Designing a minibinder against a Mesorhizobium oxidoreductase

The surface this binder covers is a largely hydrophobic stretch of β-sheet with helices on either side. It belongs to an SDR family NAD(P)-dependent oxidoreductase from Mesorhizobium sp., and the sequence used here may be just one domain of that protein. All structures and binding effects below are computed, not measured.

Target: MMLLSGRTAIVVGASSGIGLATSREAANRGAHVVMVSRSAEKLEQASQGIAGQPAVFPVDMLDGAGLASAFADFARVDYVVITAVADELARRAPIDQLSDDQIERSFDKMRGYVRILRILAPKLSADGAIVLLCGASAARAPGPGFALLSAESSAIVGWAGRSPRNSRPSA

Starting binder, 68 residues: RRRRRLRFGGVEVEVDDDASDSAEDLLATLFRGADPSVRPTVRPLDPRTVVLELDDEDQAAFERAAAR

The predicted pose of the binder on its target:
Amino acid sequence: MMLLSGRTAIVVGASSGIGLATSREAANRGAHVVMVSRSAEKLEQASQGIAGQPAVFPVDMLDGAGLASAFADFARVDYVVITAVADELARRAPIDQLSDDQIERSFDKMRGYVRILRILAPKLSADGAIVLLCGASAARAPGPGFALLSAESSAIVGWAGRSPRNSRPSA
Amino acid sequence: RRRRRLRFGGVEVEVDDDASDSAEDLLATLFRGADPSVRPTVRPLDPRTVVLELDDEDQAAFERAAAR
């Protein structure tokens, strides 16, 4: 569609769920969509339903070198959408049932978001936009196991709010 | 900070009053086909940056609508 014509949209988590739906709608609105997720097979399959021959980059958001390579040829981007990744990053457990591996990986999403935004935020056009998806808010997380997810969401929010500008206008 | 409400096919979100047109366009794109039962919690960080928080029920409703 003409609304996003001439715009480049990077969608992380694009192979399923909200990321796939966003990729489809952005392409239908005329954007050039760049679909990013870990699985080449899922991305290839997902991209077949997307208008305008989207670019496909199978890369793990924890792979900093891979991300740098995937985005090297983009001088500017207009939209960045980062959804939850599949796998254990979306999982939760009561505090007394967390494995060491879950603890080690509990901030993988935040680290991935930071790696992506470190590369893409400097490339964001002046009238571009970023949408970040998180699972649950810290203030509203019910029951055990949500504390780590809430802490991770809060860290993402705090970091992202700092990065677009030098200082906040509130001073 | 001042906030305003945006509505996309029955889905309502709050953004900063000075949210950019591009942020509105991206949100409209995200929620174009969303089920009206979706109730996202939105944390607007600055005019260009929005964090969406979805619980499991909201995410499932979004994915059902998106699969169409």

The binder's fourth strand pairs with the target strand running from Ile130 to Cys134. Its first helix lies over target Tyr79, Val81 and Val131, and its second approaches target Gly17 and Ile18. Each mutant is built on the current lead, the best design so far, and compared with it.

What does R48Q/F62L do to the predicted interaction with the target?

Result: Nothing notable; the starting design remains the lead. In the loop before the pairing strand, binder Gln48 keeps arginine's backbone pairing with target Ile130 and adds hydrogen bonds to target Ala126, Gly128 and Arg165. In the second helix, Leu62 loses phenylalanine's contact with target Ile18. Gain and loss may cancel.

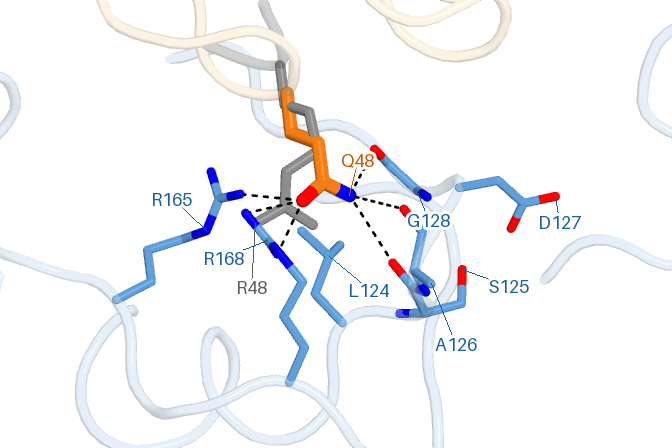
R48Q near target Leu124 to Gly128 and Arg165, with the old side chain gray, the new one orange and target residues blue. Only one of the repeated predictions is pictured each time, with dashes for its possible hydrogen bonds; the description keeps to bonds found in a majority of the models.

Is L27I/V51R predicted to be a better binder, a worse one, or equivalent?

Result: A worse binder. Binder Leu27 only grazes target Val131, while Val51, on the pairing strand, rests against target Leu132 and Cys134. A long, charged arginine may suit that nonpolar spot poorly, but the mutant has no reliable pose to check.

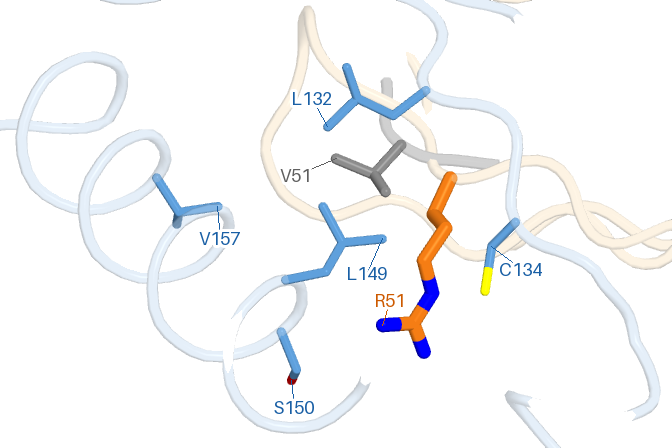
V51R beside target Leu132, Cys134 and Val157.

How does D25M/T29G stack up against the current lead on predicted binding?

Result: Behind it. Both positions lie in the binder's first helix. Met25 loses aspartate's contact with target Leu3, and Gly29 gives up threonine's hydrogen bond to target Arg29 and most of its packing against that residue's helix. The pose shifts, perhaps because glycine removes a side chain and also tends to destabilize helices.

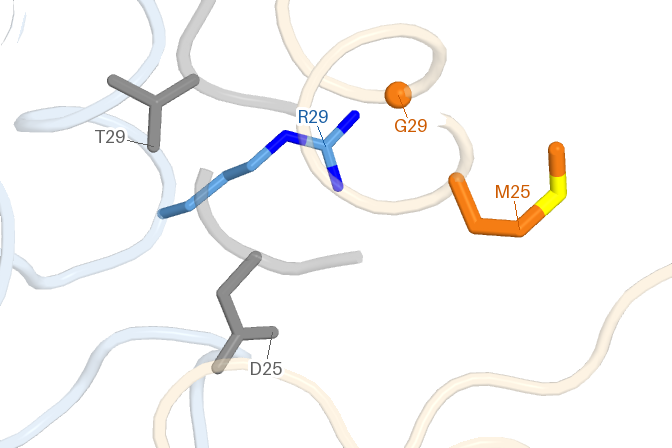
T29G and D25M with target Arg29, the old binder overlaid on the new pose.

True or false: L26Y/L45F and the current lead are predicted to bind about equally?

Result: False; the mutant is expected to bind far worse. Binder Leu26 nestles among target Tyr79, Val81, Ala129 and Val131, and Leu45, on the third strand, meets target Ala160 and Gly161. Aromatic rings could crowd either site, though no dependable pose emerges.

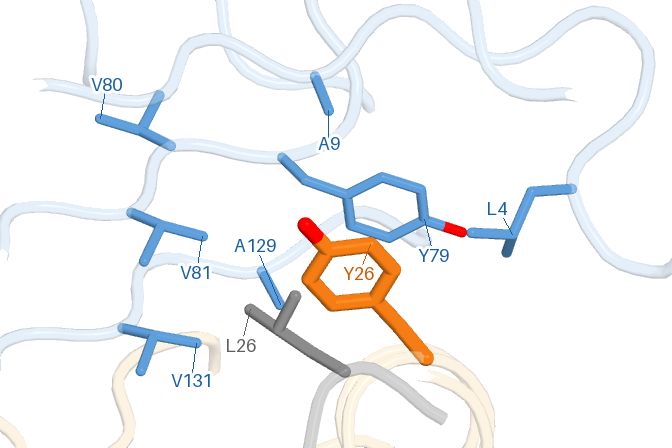
L26Y among target Tyr79, Val81, Ala129 and Val131.

With L26F/F62Y, is the binder predicted to become less sticky toward the target?

Result: Yes, less sticky. Binder Tyr62 still meets target Ile18. Phe26 keeps target Tyr79 and Val81 but trades Ala129 and Val131 for Leu4, and the pose shifts. This suggests that a ring cannot settle where leucine does.

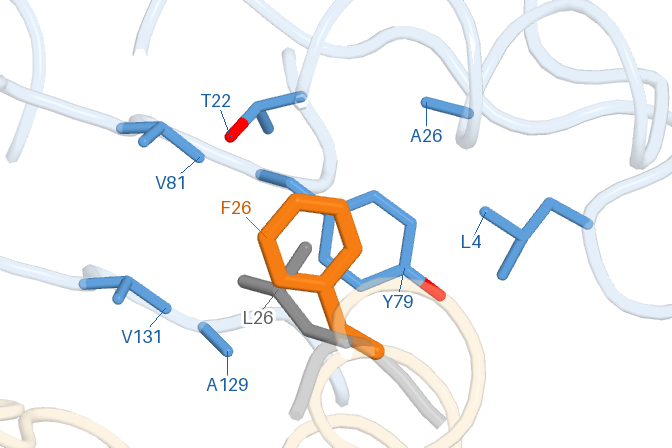
L26F near target Leu4, Tyr79, Val81 and Val131.

What does T29V/R32P do to the modelled interaction?

Result: It loosens it, leaving no trustworthy pose. Valine cannot make binder Thr29's hydrogen bond to target Arg29. Proline replaces an arginine that lies against target Glu25, and may distort the loop after the first helix. The two effects cannot be separated here.

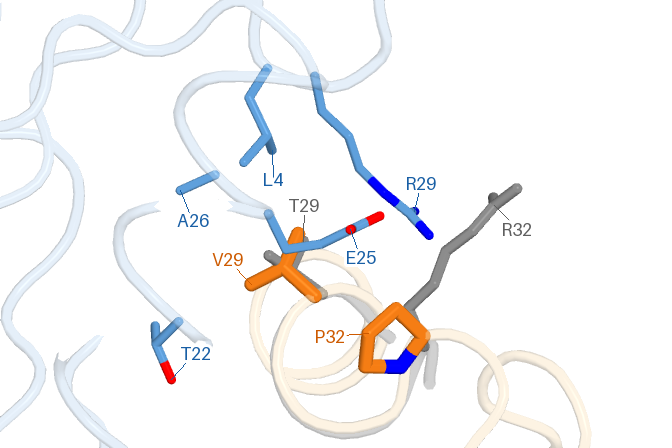
T29V and R32P near target Glu25, Ala26 and Arg29.

Should we expect L26Y/V50S to bind better, worse, or equivalently?

Result: Far worse, with no convincing pose. Binder Val50 pairs through its backbone with target Ile130 and Leu132, and serine is less inclined to form a strand. Both mutants carrying Tyr26 fare very badly, which casts suspicion on the ring without isolating it.

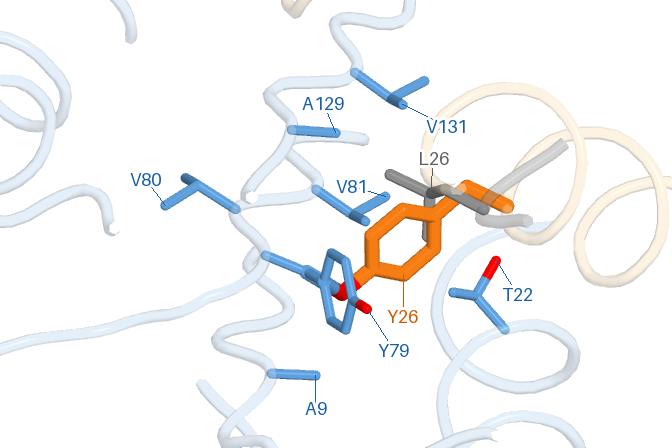
L26Y with target Thr22, Tyr79, Val81 and Val131.

Where does L30I/P44L stand against the current lead in predicted binding?

Result: Far ahead, and it becomes the lead. In the first helix, binder Ile30 keeps leucine's contacts with target Thr22 and Val131 and adds Val81, so its branching may fit better. Position 44 makes no lasting contact either way, but removing proline could help the third strand, where neighboring Arg43 now reaches target Pro164. Either substitution may be responsible.

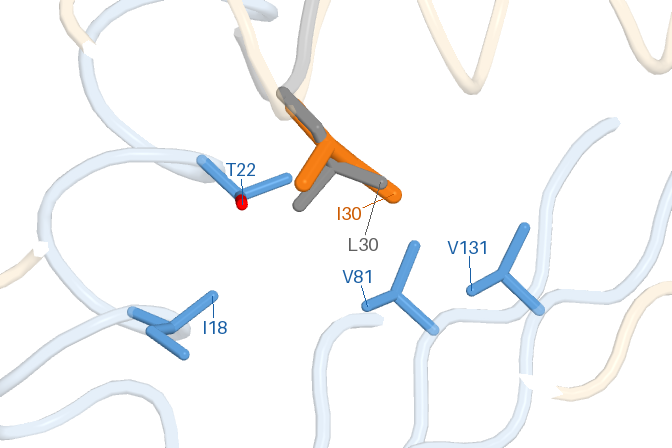
L30I among target Ile18, Thr22, Val81 and Val131.

D25Y/D56Y is predicted to bind about as well as the current lead: true or false?

Result: True, about equally, so the lead is unchanged. Binder position 25 stays peripheral. In the second helix, Tyr56 keeps aspartate's contact with target Phe146, adds Leu89, Gly135 and Leu149, and hydrogen-bonds to Glu88. The contacts do not explain why this brings no gain.

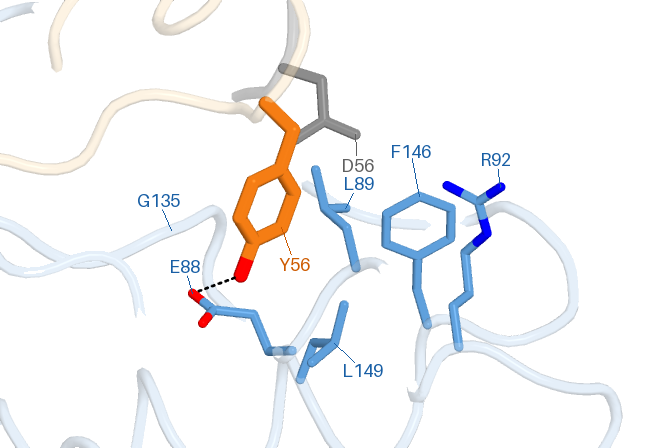
D56Y near target Glu88, Leu89, Phe146 and Leu149.

Does T29V/D55S/Q59L make the modelled binder less sticky?

Result: No, it becomes stickier, and all three substitutions carry forward. Binder Val29 still packs against target Glu25, Ala26 and Arg29, without threonine's hydrogen bond. Ser55, in a loop, gives up a salt bridge to target Arg140, while Leu59 in the second helix settles onto target Leu133, which glutamine only brushed. Nonpolar packing may outweigh the lost polar bonds. Val29's presence here also hints that proline was the trouble in T29V/R32P, although the lead has since changed.

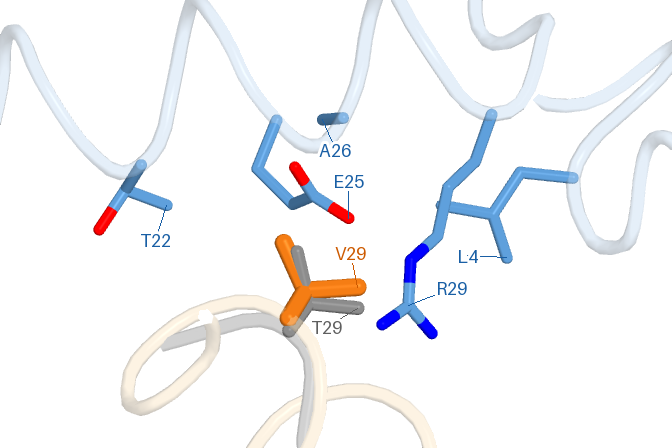
T29V against target Glu25, Ala26 and Arg29.

What effect does I30V/R48G have on the predicted interaction?

Result: It loosens it greatly, and the binder adopts a different pose. Binder Ile30 packs against target Ile18, Thr22, Val81 and Val131, whereas the shorter valine only skims the target strand. Gly48 loses all of arginine's steady contacts, including the pairing with target Ile130. Two anchors appear to weaken together.

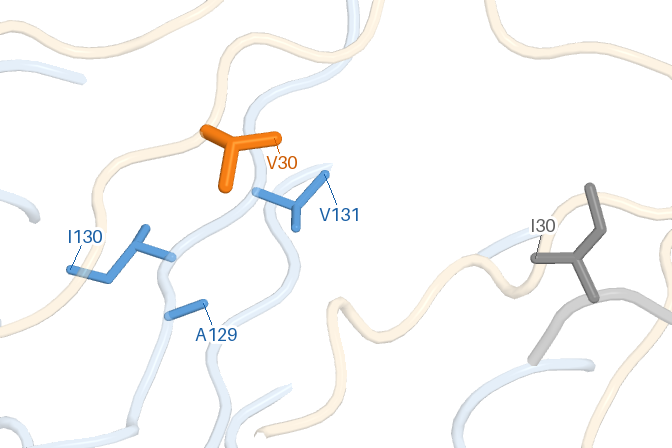
I30V near target Ala129, Ile130 and Val131, the old binder overlaid on the new pose.

Is A23V/V51A a better, worse, or equivalent binder in the predictions?

Result: A better binder, and the new lead. Binder position 23, in the first helix, only grazes target Ala129 before and after, and Ala51 touches target Leu132 more lightly than valine. These contacts do not explain the gain. The binder may seat differently, since its Asp25 now meets target Met2 and its Val50 meets target Val131.

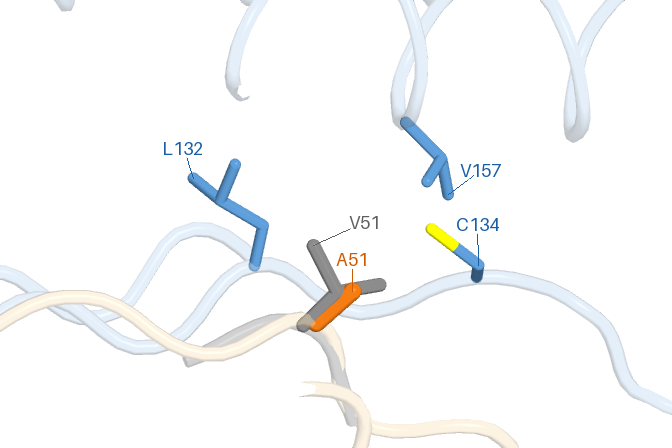
V51A beside target Leu132, Cys134 and Val157.

How does R32F/L54M compare with the current lead on computed binding?

Result: Roughly level, so the lead stays. Binder Phe32 keeps the contact with target Glu25 and removes a positive charge near target Arg29, with no net benefit. At the end of the pairing strand, Met54 preserves leucine's packing on target Leu133 and its backbone bonds to Cys134 and Ala136. Methionine seems a fair substitute.

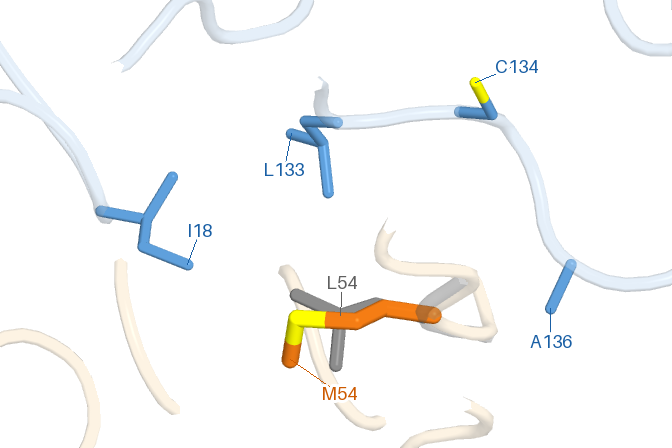
L54M with target Leu133, Cys134 and Ala136.

Is it true that R48M/E53S/L54I is expected to match the current lead?

Result: No; it is predicted to bind worse. Binder Met48 loses arginine's hydrogen bonds to the backbone of target Leu124 and Ser125, and Ser53 loses glutamate's salt bridge to target Arg140. Ile54 still touches target Leu133 but no longer pairs with Cys134 and Ala136. Any of these losses could contribute.

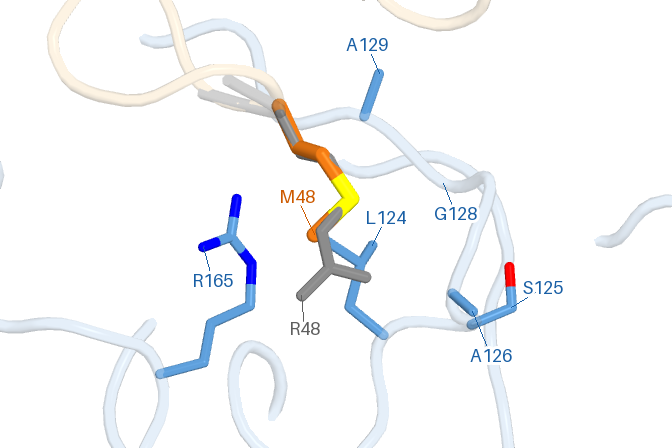
R48M near target Leu124, Ser125, Gly128 and Arg165.

Would L45K/L54A be expected to make the binder less sticky?

Result: Yes, much less sticky, and no reliable pose is found. Binder Lys45 introduces a charge where leucine meets target Ala160, and Ala54 is probably too short to cover target Leu133. Both changes remove hydrophobic character from the interface.

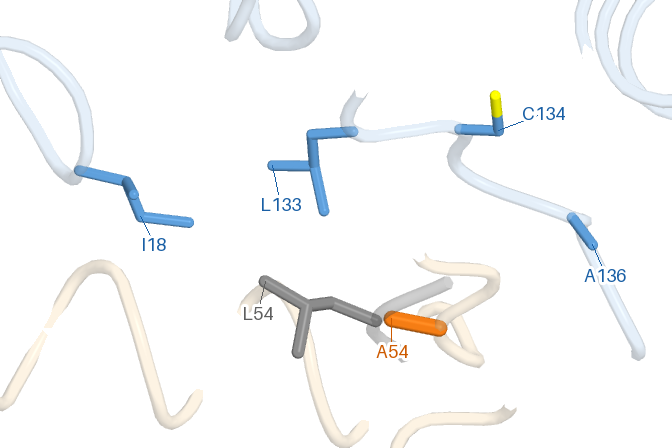
L54A beside target Ile18, Leu133, Cys134 and Ala136.

What does L26V/T49F do to the computed interaction?

Result: It loosens it. On the pairing strand, binder Phe49 keeps threonine's contact with target Ile130 and adds Leu117, Leu132 and Ala160. However, Val26 loses target Val81 and Ala129. Together with the aromatic mutants, this suggests that the pocket fits leucine better than larger or smaller side chains.

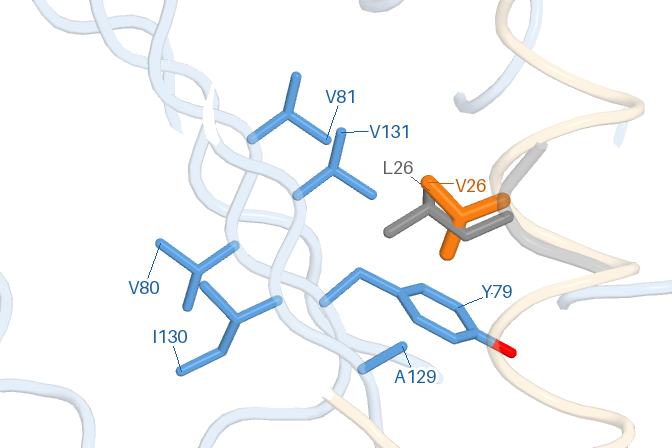
L26V among target Tyr79, Val81, Ala129 and Val131.

Is L52F/L54G/A66E modelled as better, worse, or equivalent?

Result: Far worse. Mid-strand, binder Phe52 loses leucine's packing on target Val131 and its backbone bond to Cys134. Gly54 loses target Leu133 and Cys134, and Glu66, in the second helix, loses alanine's contact with target Gly17. The strand pairing appears to fray, though no single substitution can be blamed.

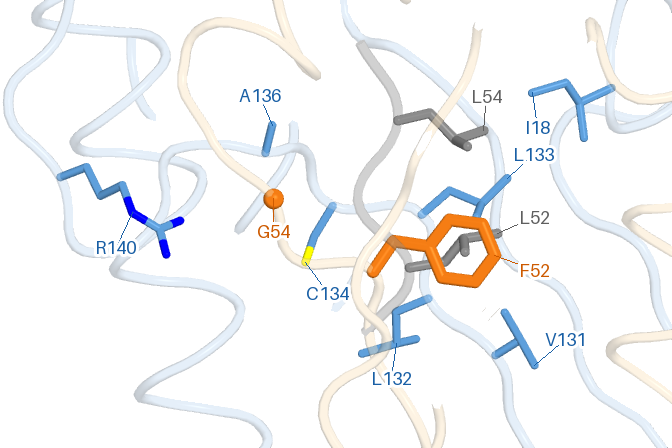
L52F and L54G along target Val131 to Cys134 and Ala136.

How does R32L/L54Q measure up to the current lead in predicted binding?

Result: Far behind it. Binder Leu32 has only a light touch on target Glu25 and Arg29. Gln54 keeps the backbone bonds to target Cys134 and Ala136 but no longer packs on Leu133. Since R32F/L54M holds level, the likelier cause is a polar amide at a nonpolar site.

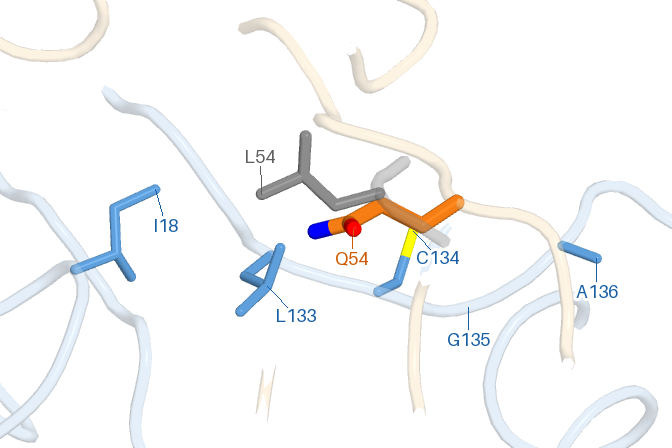
L54Q near target Ile18, Leu133, Cys134 and Ala136.

The best design overall carries A23V/T29V/L30I/P44L/V51A/D55S/Q59L. It has a confidently modelled interface and is predicted to bind far better than the starting design.

Final binder: RRRRRLRFGGVEVEVDDDASDSVEDLLAVIFRGADPSVRPTVRLLDPRTVALELSDEDLAAFERAAAR

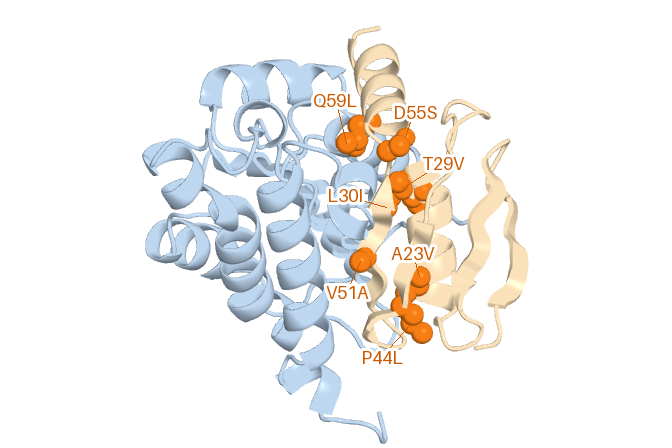
The final complex, with the target pale blue, the binder pale orange and side chains that differ from the start as orange spheres.

For this target, the predictions favor an intact strand pairing through binder positions 48, 50, 52 and 54, backed by well-fitted aliphatic side chains. Leu26 and Ile30 cover the patch around target Val81 and Val131, Val29 rests on the adjacent target helix, and Leu52, Leu59 and either leucine or methionine at 54 cover target Leu133. At the edges, they favor arginine or glutamine at binder position 48 to hydrogen-bond with the target loop, and retaining Glu53 opposite target Arg140.

The predictions disfavor aromatic rings or valine at binder position 26, short, polar or β-branched residues at 54, and glycine at 29 or 48. New charges at 45 and 51 also look unpromising. Because every mutant combines substitutions, these preferences remain inferences, but extra bulk and extra contacts alone do not reliably improve predicted binding.